# Substitutions in a minibinder against major sperm protein

The target was major sperm protein from Caenorhabditis, which forms the filaments that let nematode sperm crawl. Its binding site spanned several strands and their adjoining loops, mixing hydrophobic patches with charged side chains.

Target sequence: MPVYPTDVLKRDPQIGQPPPRPCVSLKIYPPFAEFIEFGGASRHTITNDGSSRIVFKVKCSNNVVFKVSPVYAFLDPGASTELQILRKEGPARPDKLIILLKEAKQSDKDPRTSFDSDLTVYKQKIPLLTRVVQEESI

Starting binder, 65 residues with three helices: DDDDDDEAFSAKEFNDLEKLYLSFASGKISKKEFREILEKMLAENESNYSKWFKKEIKKMIKRLQ

Predicted structure:
């Protein structure tokens, strides 16, 4: 009859992980970006839906082809900012953005120095999907 | 090394390219029209666009042949 409380908790795939520091969380919408191989531009809203101030850095699996803005930023709890992704001409391949994020102190002034060490960082990924434009005739 | 200056693109650069790509991706303009608009953008914005952005527009034009 009632053994489900313990069994349900043990089945949760996230119970075994050390909890992240409470309050570090990002929501990114749309959660993926689309381009064509000639290039493109994609606009996303990044929201700090956690309870702490964060600092984030945007990395890309293909820095030759993609540029992003901003690369570094602070974001207060509940605040949103716009992420802009610009794709240069280049061969289509699967790519991704990797957003590194961590808790920031109110006294932190330069977001770039926050990432001199990768200790205690969280990561979120945004797929970068590129379509090949097919030629109409041969 | 010019990495620090090249990491930002202007609002105009982004908006101009976004508008063009949305028109092409939706089928409103052809590949030829896309190239022609890129050529017009480059001619009209020689002083308004950054060096790297103009270089990328030229690469796109070549690719669209």
């Amino acid at each position: 009859m009632p053994v489900y409380p313990t069994d349900v908790l043990k089945r949760d795939p996230q119970i075994g992980q050390p909890p992240p520091r409470p309050c570090v969380s990002l929501k990114i919408y749309p959660p993926f970006a689309e381009f064509i191989e000639f290039g493109g531009a994609s606009r996303h809203t990044i929201t700090n839906d956690g309870s702490s101030r964060i600092v984030f850095k945007v990395k890309c699996s293909n820095n030759v082809v993609f540029k992003v803005s901003p690369v570094y930023a602070f974001l207060d709890p509940g605040a949103s900012t716009e992420l802009q992704i610009l794709r240069k001409e280049g061969p289509a391949r699967p790519d991704k953005l990797i957003i590194l994020l961590k808790e920031a102190k109110q006294s932190d002034k330069d977001p770039r120095t926050s990432f001199d060490s990768d200790l205690t960082v969280y990561k979120q990924k945004i797929p970068l999907l590129t379509r090949v434009v097919q030629e109409e005739s041969i | 090394d010019d990495d620090d200056d090249d990491e930002a693109f202007s609002a105009k650069e982004f908006n101009d390219l976004e508008k063009l790509y949305l028109s092409f991706a939706s089928g409103k303009i052809s590949k030829k029209e896309f190239r022609e608009i890129l050529e017009k953008m480059l001619a009209e914005n020689e002083s308004n666009y950054s060096k790297w952005f103009k270089k990328e527009i030229k690469k796109m034009i070549k690719r669209l042949q």

Every effect on binding described here came from computation rather than experiment, as did every structure. Each step made substitutions in the baseline, the best binder so far, and these were carried forward only if they were predicted to stabilize the complex.

## Helix 1 and the loop before it

The first step changed Tyr21 to Val in binder helix 1, where the ring had rested on target Ile36 and Gly40. Predicted stability was about the same, so the baseline stayed. Valine reached only Gly40, while binder Phe14 and Glu18 gained contacts, suggesting that the tyrosine ring was dispensable here.

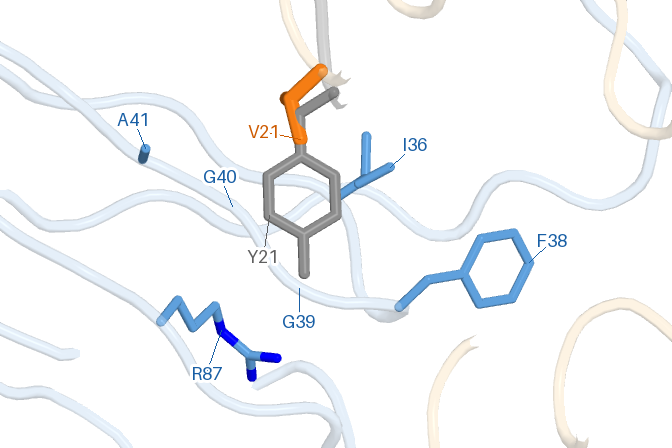
Tyr21 to Val near target Ile36 and Gly40, with the old side chain gray, the new one orange and target residues blue. Here and below, any dashes link polar atoms that lie close in one sampled model; only those that persist from model to model count as bonds in the text.

Glu7 to Tyr altered a binder loop residue that only grazed target Lys67. This was predicted to destabilize the complex. Tyrosine found no lasting partner, and removing a negative charge near the lysine may have cost some electrostatic attraction.

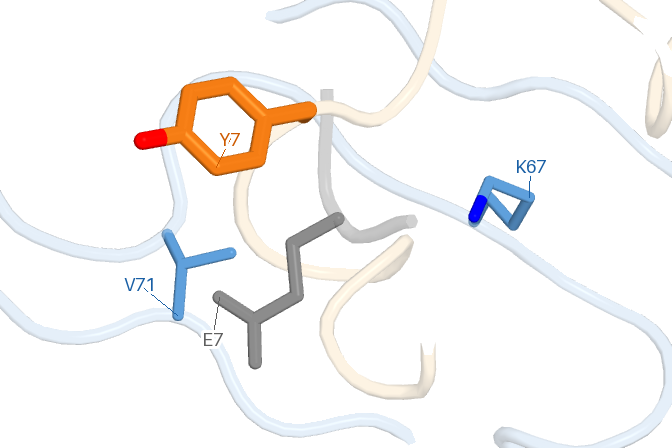
Glu7 to Tyr, with target Lys67 and Val71.

Phe14 to Gln replaced a helix 1 ring lying across target Ala41, Ser42, Arg43 and Gln84. The predicted destabilization was large, and the binder could no longer be placed reliably. A flexible, polar amide probably could not replace a broad hydrophobic face on these strands.

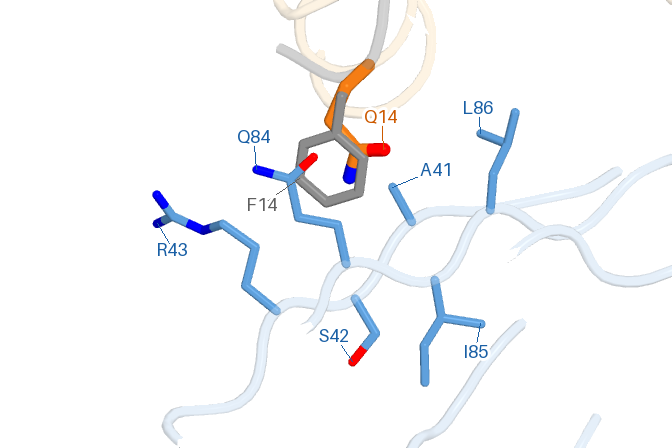
Phe14 to Gln beside target Ala41, Ser42, Arg43 and Gln84.

## Helices 1 and 3 across the strands and loops

Tyr21 to Val returned together with Arg63 to Glu. The tyrosine had covered target Ile36 and Gly40, while the helix 3 arginine had touched target Phe38 and formed salt bridges with Glu37 and Glu89. The pair was predicted to destabilize the complex. Valine kept both neighbors, but the new glutamate sat close to target Glu89. Since valine alone had been neutral, repulsion between like charges was the likely cause.

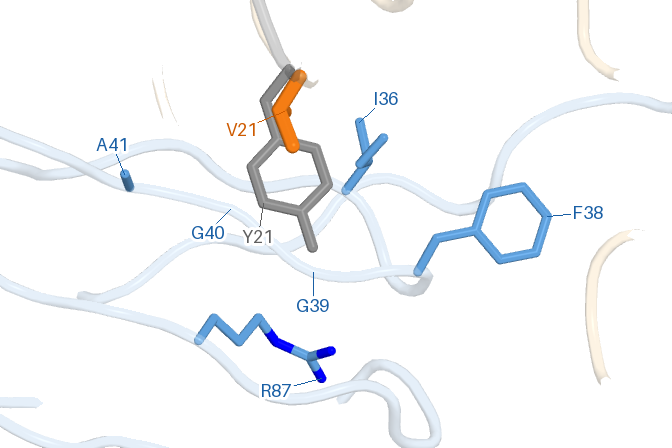
Tyr21 to Val, with target Ile36, Phe38 and Gly40.

The next step combined Phe14 to Leu, over target Ala41 to Arg43 and Gln84, with Tyr21 to Phe, over target Ile36 and Gly40. Modelling indicated a strongly destabilized complex and gave no dependable binding arrangement. Leucine may have been a poor stand-in for the flat ring, although neither substitution was tested separately.

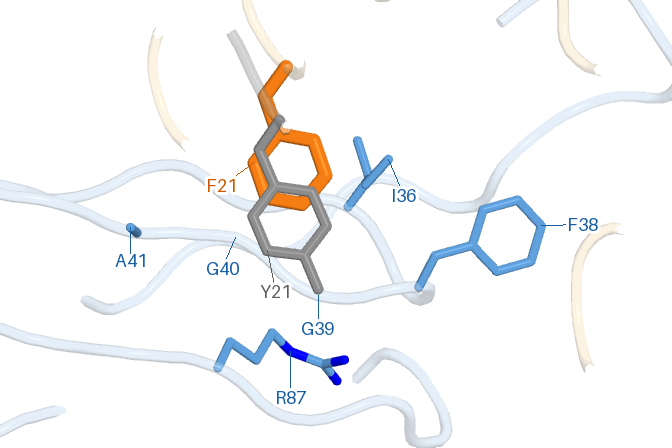
Tyr21 to Phe near target Ile36 and Gly40.

Ala25 to Ile enlarged a helix 1 residue that just brushed target Arg131. It was predicted to stabilize the complex and entered the baseline. Isoleucine itself made no persistent contact. Binder Phe14 gained target Leu86, while binder Trp52 lost it and binder Lys31 lost target Phe38. These shifts did not clearly explain the gain.

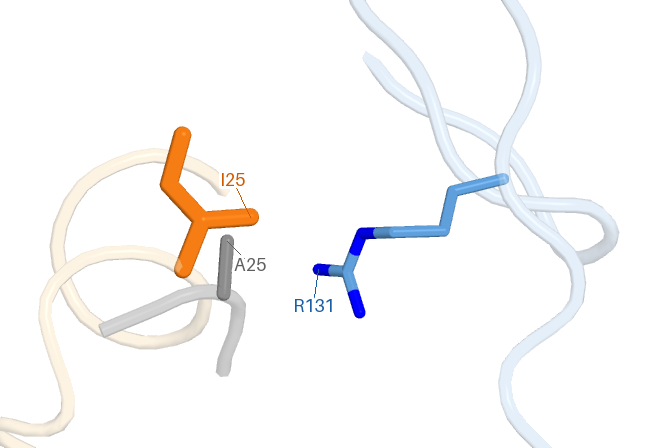
Ala25 to Ile beside target Arg131.

Phe9 to Gln, Glu18 to Ala and Met60 to Leu came together. The loop phenylalanine had covered target Lys67, Val68, Ser69, Gln84 and Leu86; the glutamate had touched target Ala41 and paired with Arg43; the helix 3 methionine had skimmed target Phe38, Gly39 and Arg87. The prediction was a less stable complex. The binder shifted, its Gln9 held no regular contact, and its Ala18 retained only target Ala41. Lost ring packing and a lost salt bridge were both plausible causes.

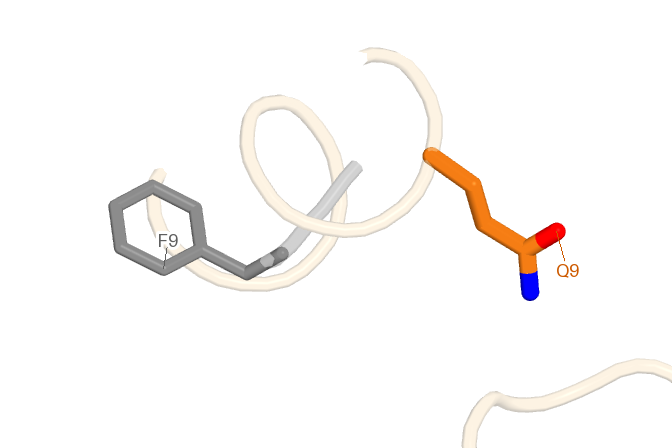
Phe9 to Gln, with the old binder overlaid on the new pose and no target residue near enough to draw.

Phe14 to Gln was then paired with Arg63 to Tyr. The ring had contacted target Ala41, Arg43, Gln84 and Leu86, and the arginine target Glu37, Phe38 and Glu89. The combination was predicted to destabilize the complex severely, leaving its geometry uncertain. Glutamine had done as much alone, so little could be learned about the tyrosine.

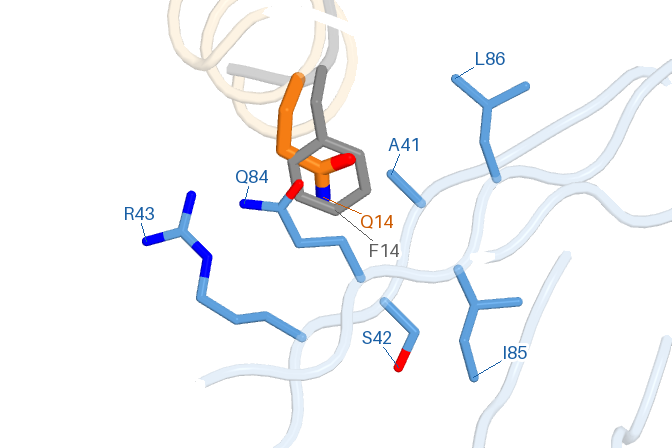
Phe14 to Gln among target Ala41, Arg43, Gln84 and Leu86.

## The aromatic residues and their neighbors

Phe9 to Trp accompanied Tyr21 to His. The phenylalanine had lain on target Lys67 to Ser69, Gln84 and Leu86. The tyrosine had touched target Phe35, Ile36 and Gly40 and hydrogen-bonded to the backbone of Glu34 and Phe35. Together they were predicted to stabilize the complex, and both were kept. Tryptophan preserved the packing and added a hydrogen bond to target Gln84, while histidine retained target Phe35, Gly40 and the Glu34 bond. Rings that both pack and hydrogen-bond may suit these spots, but the credit could not be divided.

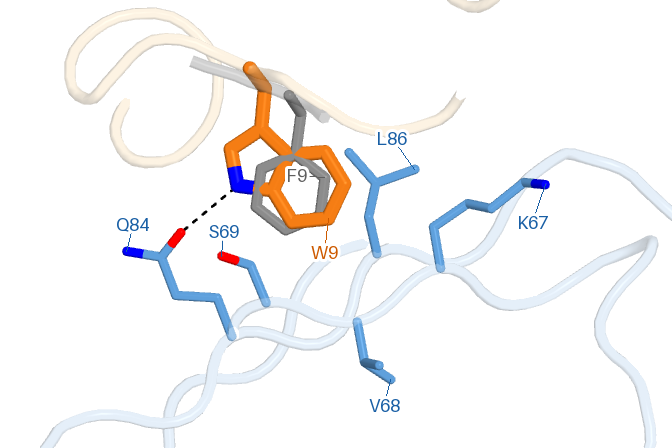
Phe9 to Trp against target Lys67, Val68, Ser69, Gln84 and Leu86.

In helix 1, Leu17 to His and Glu18 to Thr replaced a leucine on target Gly40, Ala41 and Leu86 and a glutamate paired with target Arg43. Computed stability fell sharply, and no trustworthy placement emerged. Burying a polar ring, losing the salt bridge or weakening the helix with threonine could each have contributed.

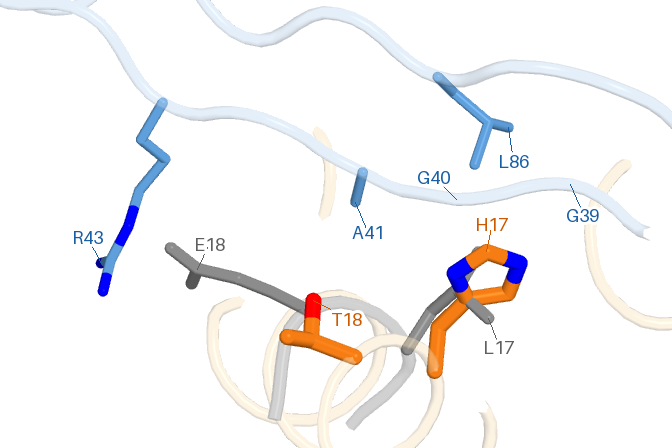
Leu17 to His and Glu18 to Thr near target Gly40, Ala41, Arg43 and Leu86.

Phe14 to Lys and Phe24 to Leu exchanged two helix 1 rings, the former on target Ala41 to Arg43, Gln84 and Ile85, the latter on target Ile36 and Val133. The complex was predicted to be greatly destabilized, with the binder's position unresolved. A positive charge beside target Arg43 was a likely liability, though the leucine's share remained unknown.

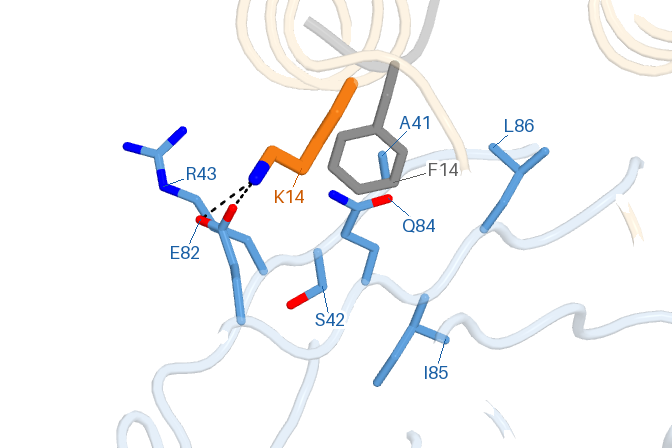
Phe14 to Lys, with target Ala41, Arg43, Gln84 and Ile85.

Phe14 to Trp, on that same patch, came with Asn15 to Gln, whose original amide had hydrogen-bonded to target Arg43. A large destabilization was predicted. Tryptophan kept most of the ring's partners but lost target Ile85, and glutamine made no sustained contact. The larger ring may have fitted poorly, or the missing hydrogen bond may have mattered.

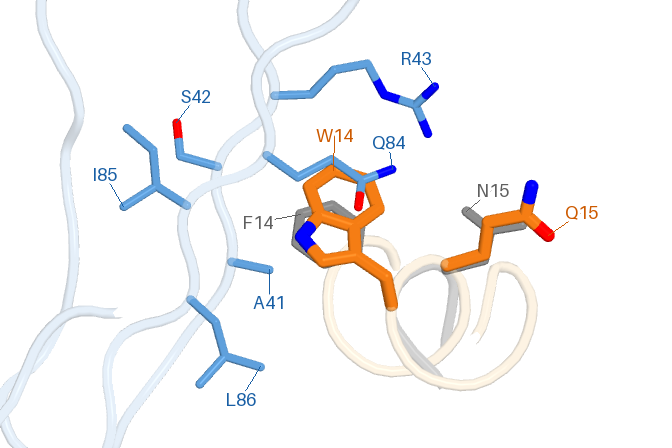
Phe14 to Trp and Asn15 to Gln beside target Ser42, Arg43 and Gln84.

## Polar contacts and packing along the helices

Ala8 to Ser, Leu20 to Ala and Glu56 to Gln formed the next step. The first two positions, in the loop and helix 1, had no regular target partner; the helix 3 glutamate had formed a salt bridge with target Lys88. The set was predicted to stabilize the complex, and all three joined the baseline. Glutamine still leaned on Lys88, without the charge pairing. Binder His21 moved its backbone hydrogen bond from target Glu34 to Ala41, and binder Lys31 moved from target Phe38 to Val133. A subtle reseating may have helped, but no single substitution could be credited.

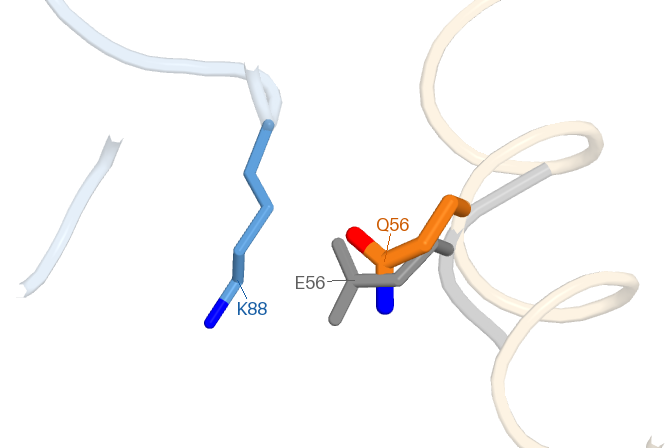
Glu56 to Gln next to target Lys88.

His21 to Tyr was combined with Lys31 to Asn in helix 2. The histidine had contacted target Phe35, Gly40 and the Ala41 backbone, and the lysine target Val133. This was predicted to destabilize the complex. Tyrosine bonded to the target Glu34 backbone instead, and asparagine scarcely reached target Glu136. Binder Phe14, Leu17 and Glu18 also lost some packing, suggesting that helix 1 sat less snugly.

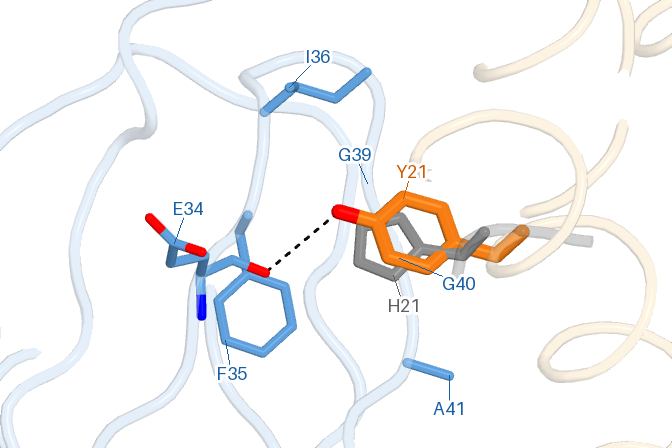
His21 to Tyr near target Glu34, Phe35, Gly40 and Ala41.

Phe14 to Thr and Met60 to Gln replaced the ring over target Ala41 to Arg43 and Gln84, and a methionine against target Gly39. The modelled complex was far less stable. Threonine hydrogen-bonded to target Gln84 but no longer covered Ala41 or Ser42, while glutamine touched target Phe38 and Gly39. The new contacts apparently could not repay the lost aromatic packing, though the methionine's loss may also have counted.

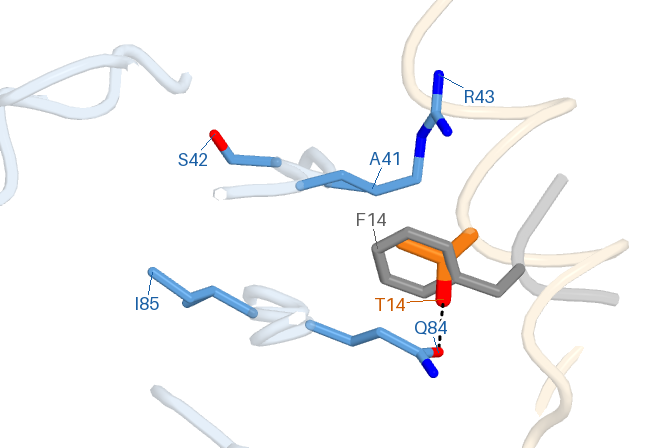
Phe14 to Thr, with target Ala41, Ser42, Arg43 and Gln84.

Asn15 to Asp and Arg63 to Lys altered a hydrogen bond to target Arg43 and salt bridges to target Glu37 and Glu89. Predicted stability hardly moved, and neither was kept. Aspartate formed a salt bridge with Arg43, whereas lysine rested on target Phe38 and Glu89 without one. The effects may have cancelled, or both may have been small.

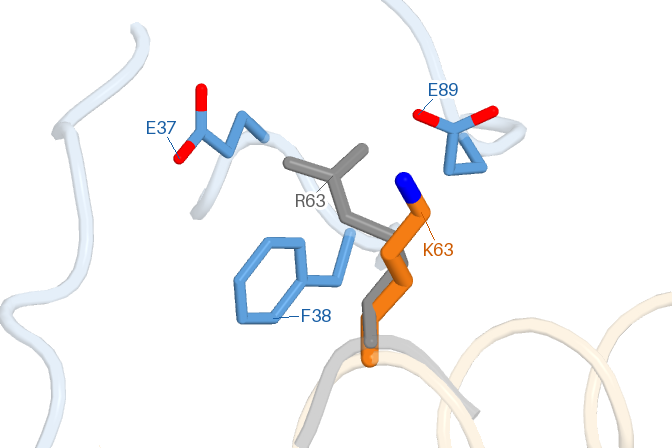
Arg63 to Lys beside target Glu37, Phe38 and Glu89.

Glu18 to Asp shortened a side chain touching target Ala41 and Arg43, while Arg63 to Gly removed one touching target Glu37, Phe38 and Glu89. The complex was predicted to be about as stable as before, and the baseline stood. Aspartate preserved the Arg43 salt bridge, and glycine only grazed Phe38. The binder arginine's salt bridges therefore seemed to add little, as is common when water competes for charged groups.

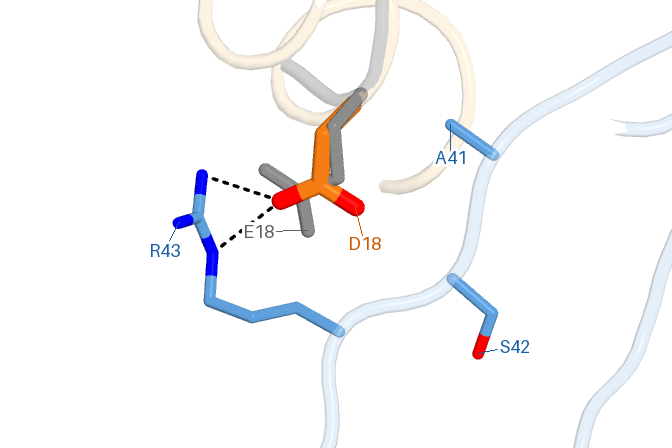
Glu18 to Asp near target Ala41, Ser42 and Arg43.

His21 to Ile replaced the ring that lay on target Phe35 and Gly40 and bonded to the Ala41 backbone. It was predicted to destabilize the complex. Isoleucine touched target Ile36 and Gly40, but its side chain could not hydrogen-bond. Losing the Ala41 bond was a plausible cause; the earlier, neutral valine had replaced a tyrosine that lacked it.

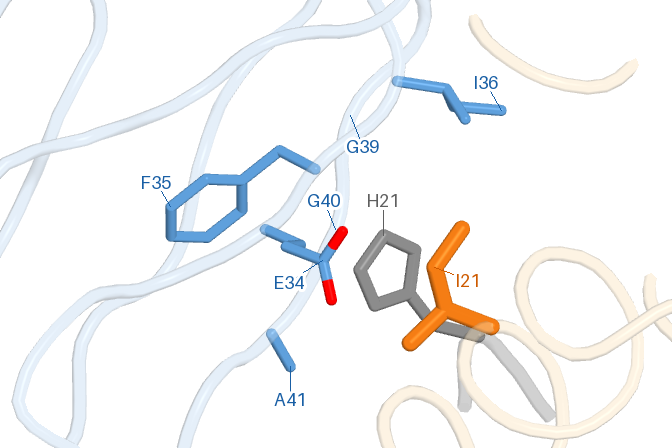
His21 to Ile among target Phe35, Ile36, Gly40 and Ala41.

## The whole interface

The best design carried Ala8 to Ser, Phe9 to Trp, Leu20 to Ala, Tyr21 to His, Ala25 to Ile and Glu56 to Gln. Its complex was predicted to be far more stable than the starting one, with a confidently modelled interface.

Final sequence: DDDDDDESWSAKEFNDLEKAHLSFISGKISKKEFREILEKMLAENESNYSKWFKKQIKKMIKRLQ

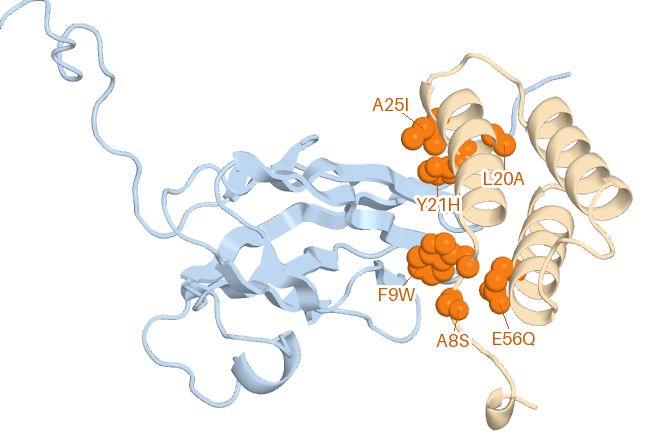
The final complex, with the target pale blue, the binder pale orange and the substituted side chains as orange spheres.

The predictions favored an interface built around binder Phe14, lying over target Ala41 to Arg43 and Gln84. Every design that replaced it fared far worse, although only glutamine was tested alone. They also favored a large aromatic residue at binder position 9 over target Lys67 to Ser69, a hydrophobic Leu17, and an acid at position 18 facing target Arg43, all on evidence from combined substitutions. Binder position 21 did best as a histidine able to reach the target backbone, and position 25 did better as isoleucine than as alanine.

Binder position 63 appeared tolerant of lysine or glycine, but the predictions argued against an acid there, beside target Glu89. They also disfavored trading binder Glu7 for tyrosine near target Lys67, and putting polar or charged side chains in place of the hydrophobic ones at binder positions 9, 14 and 17.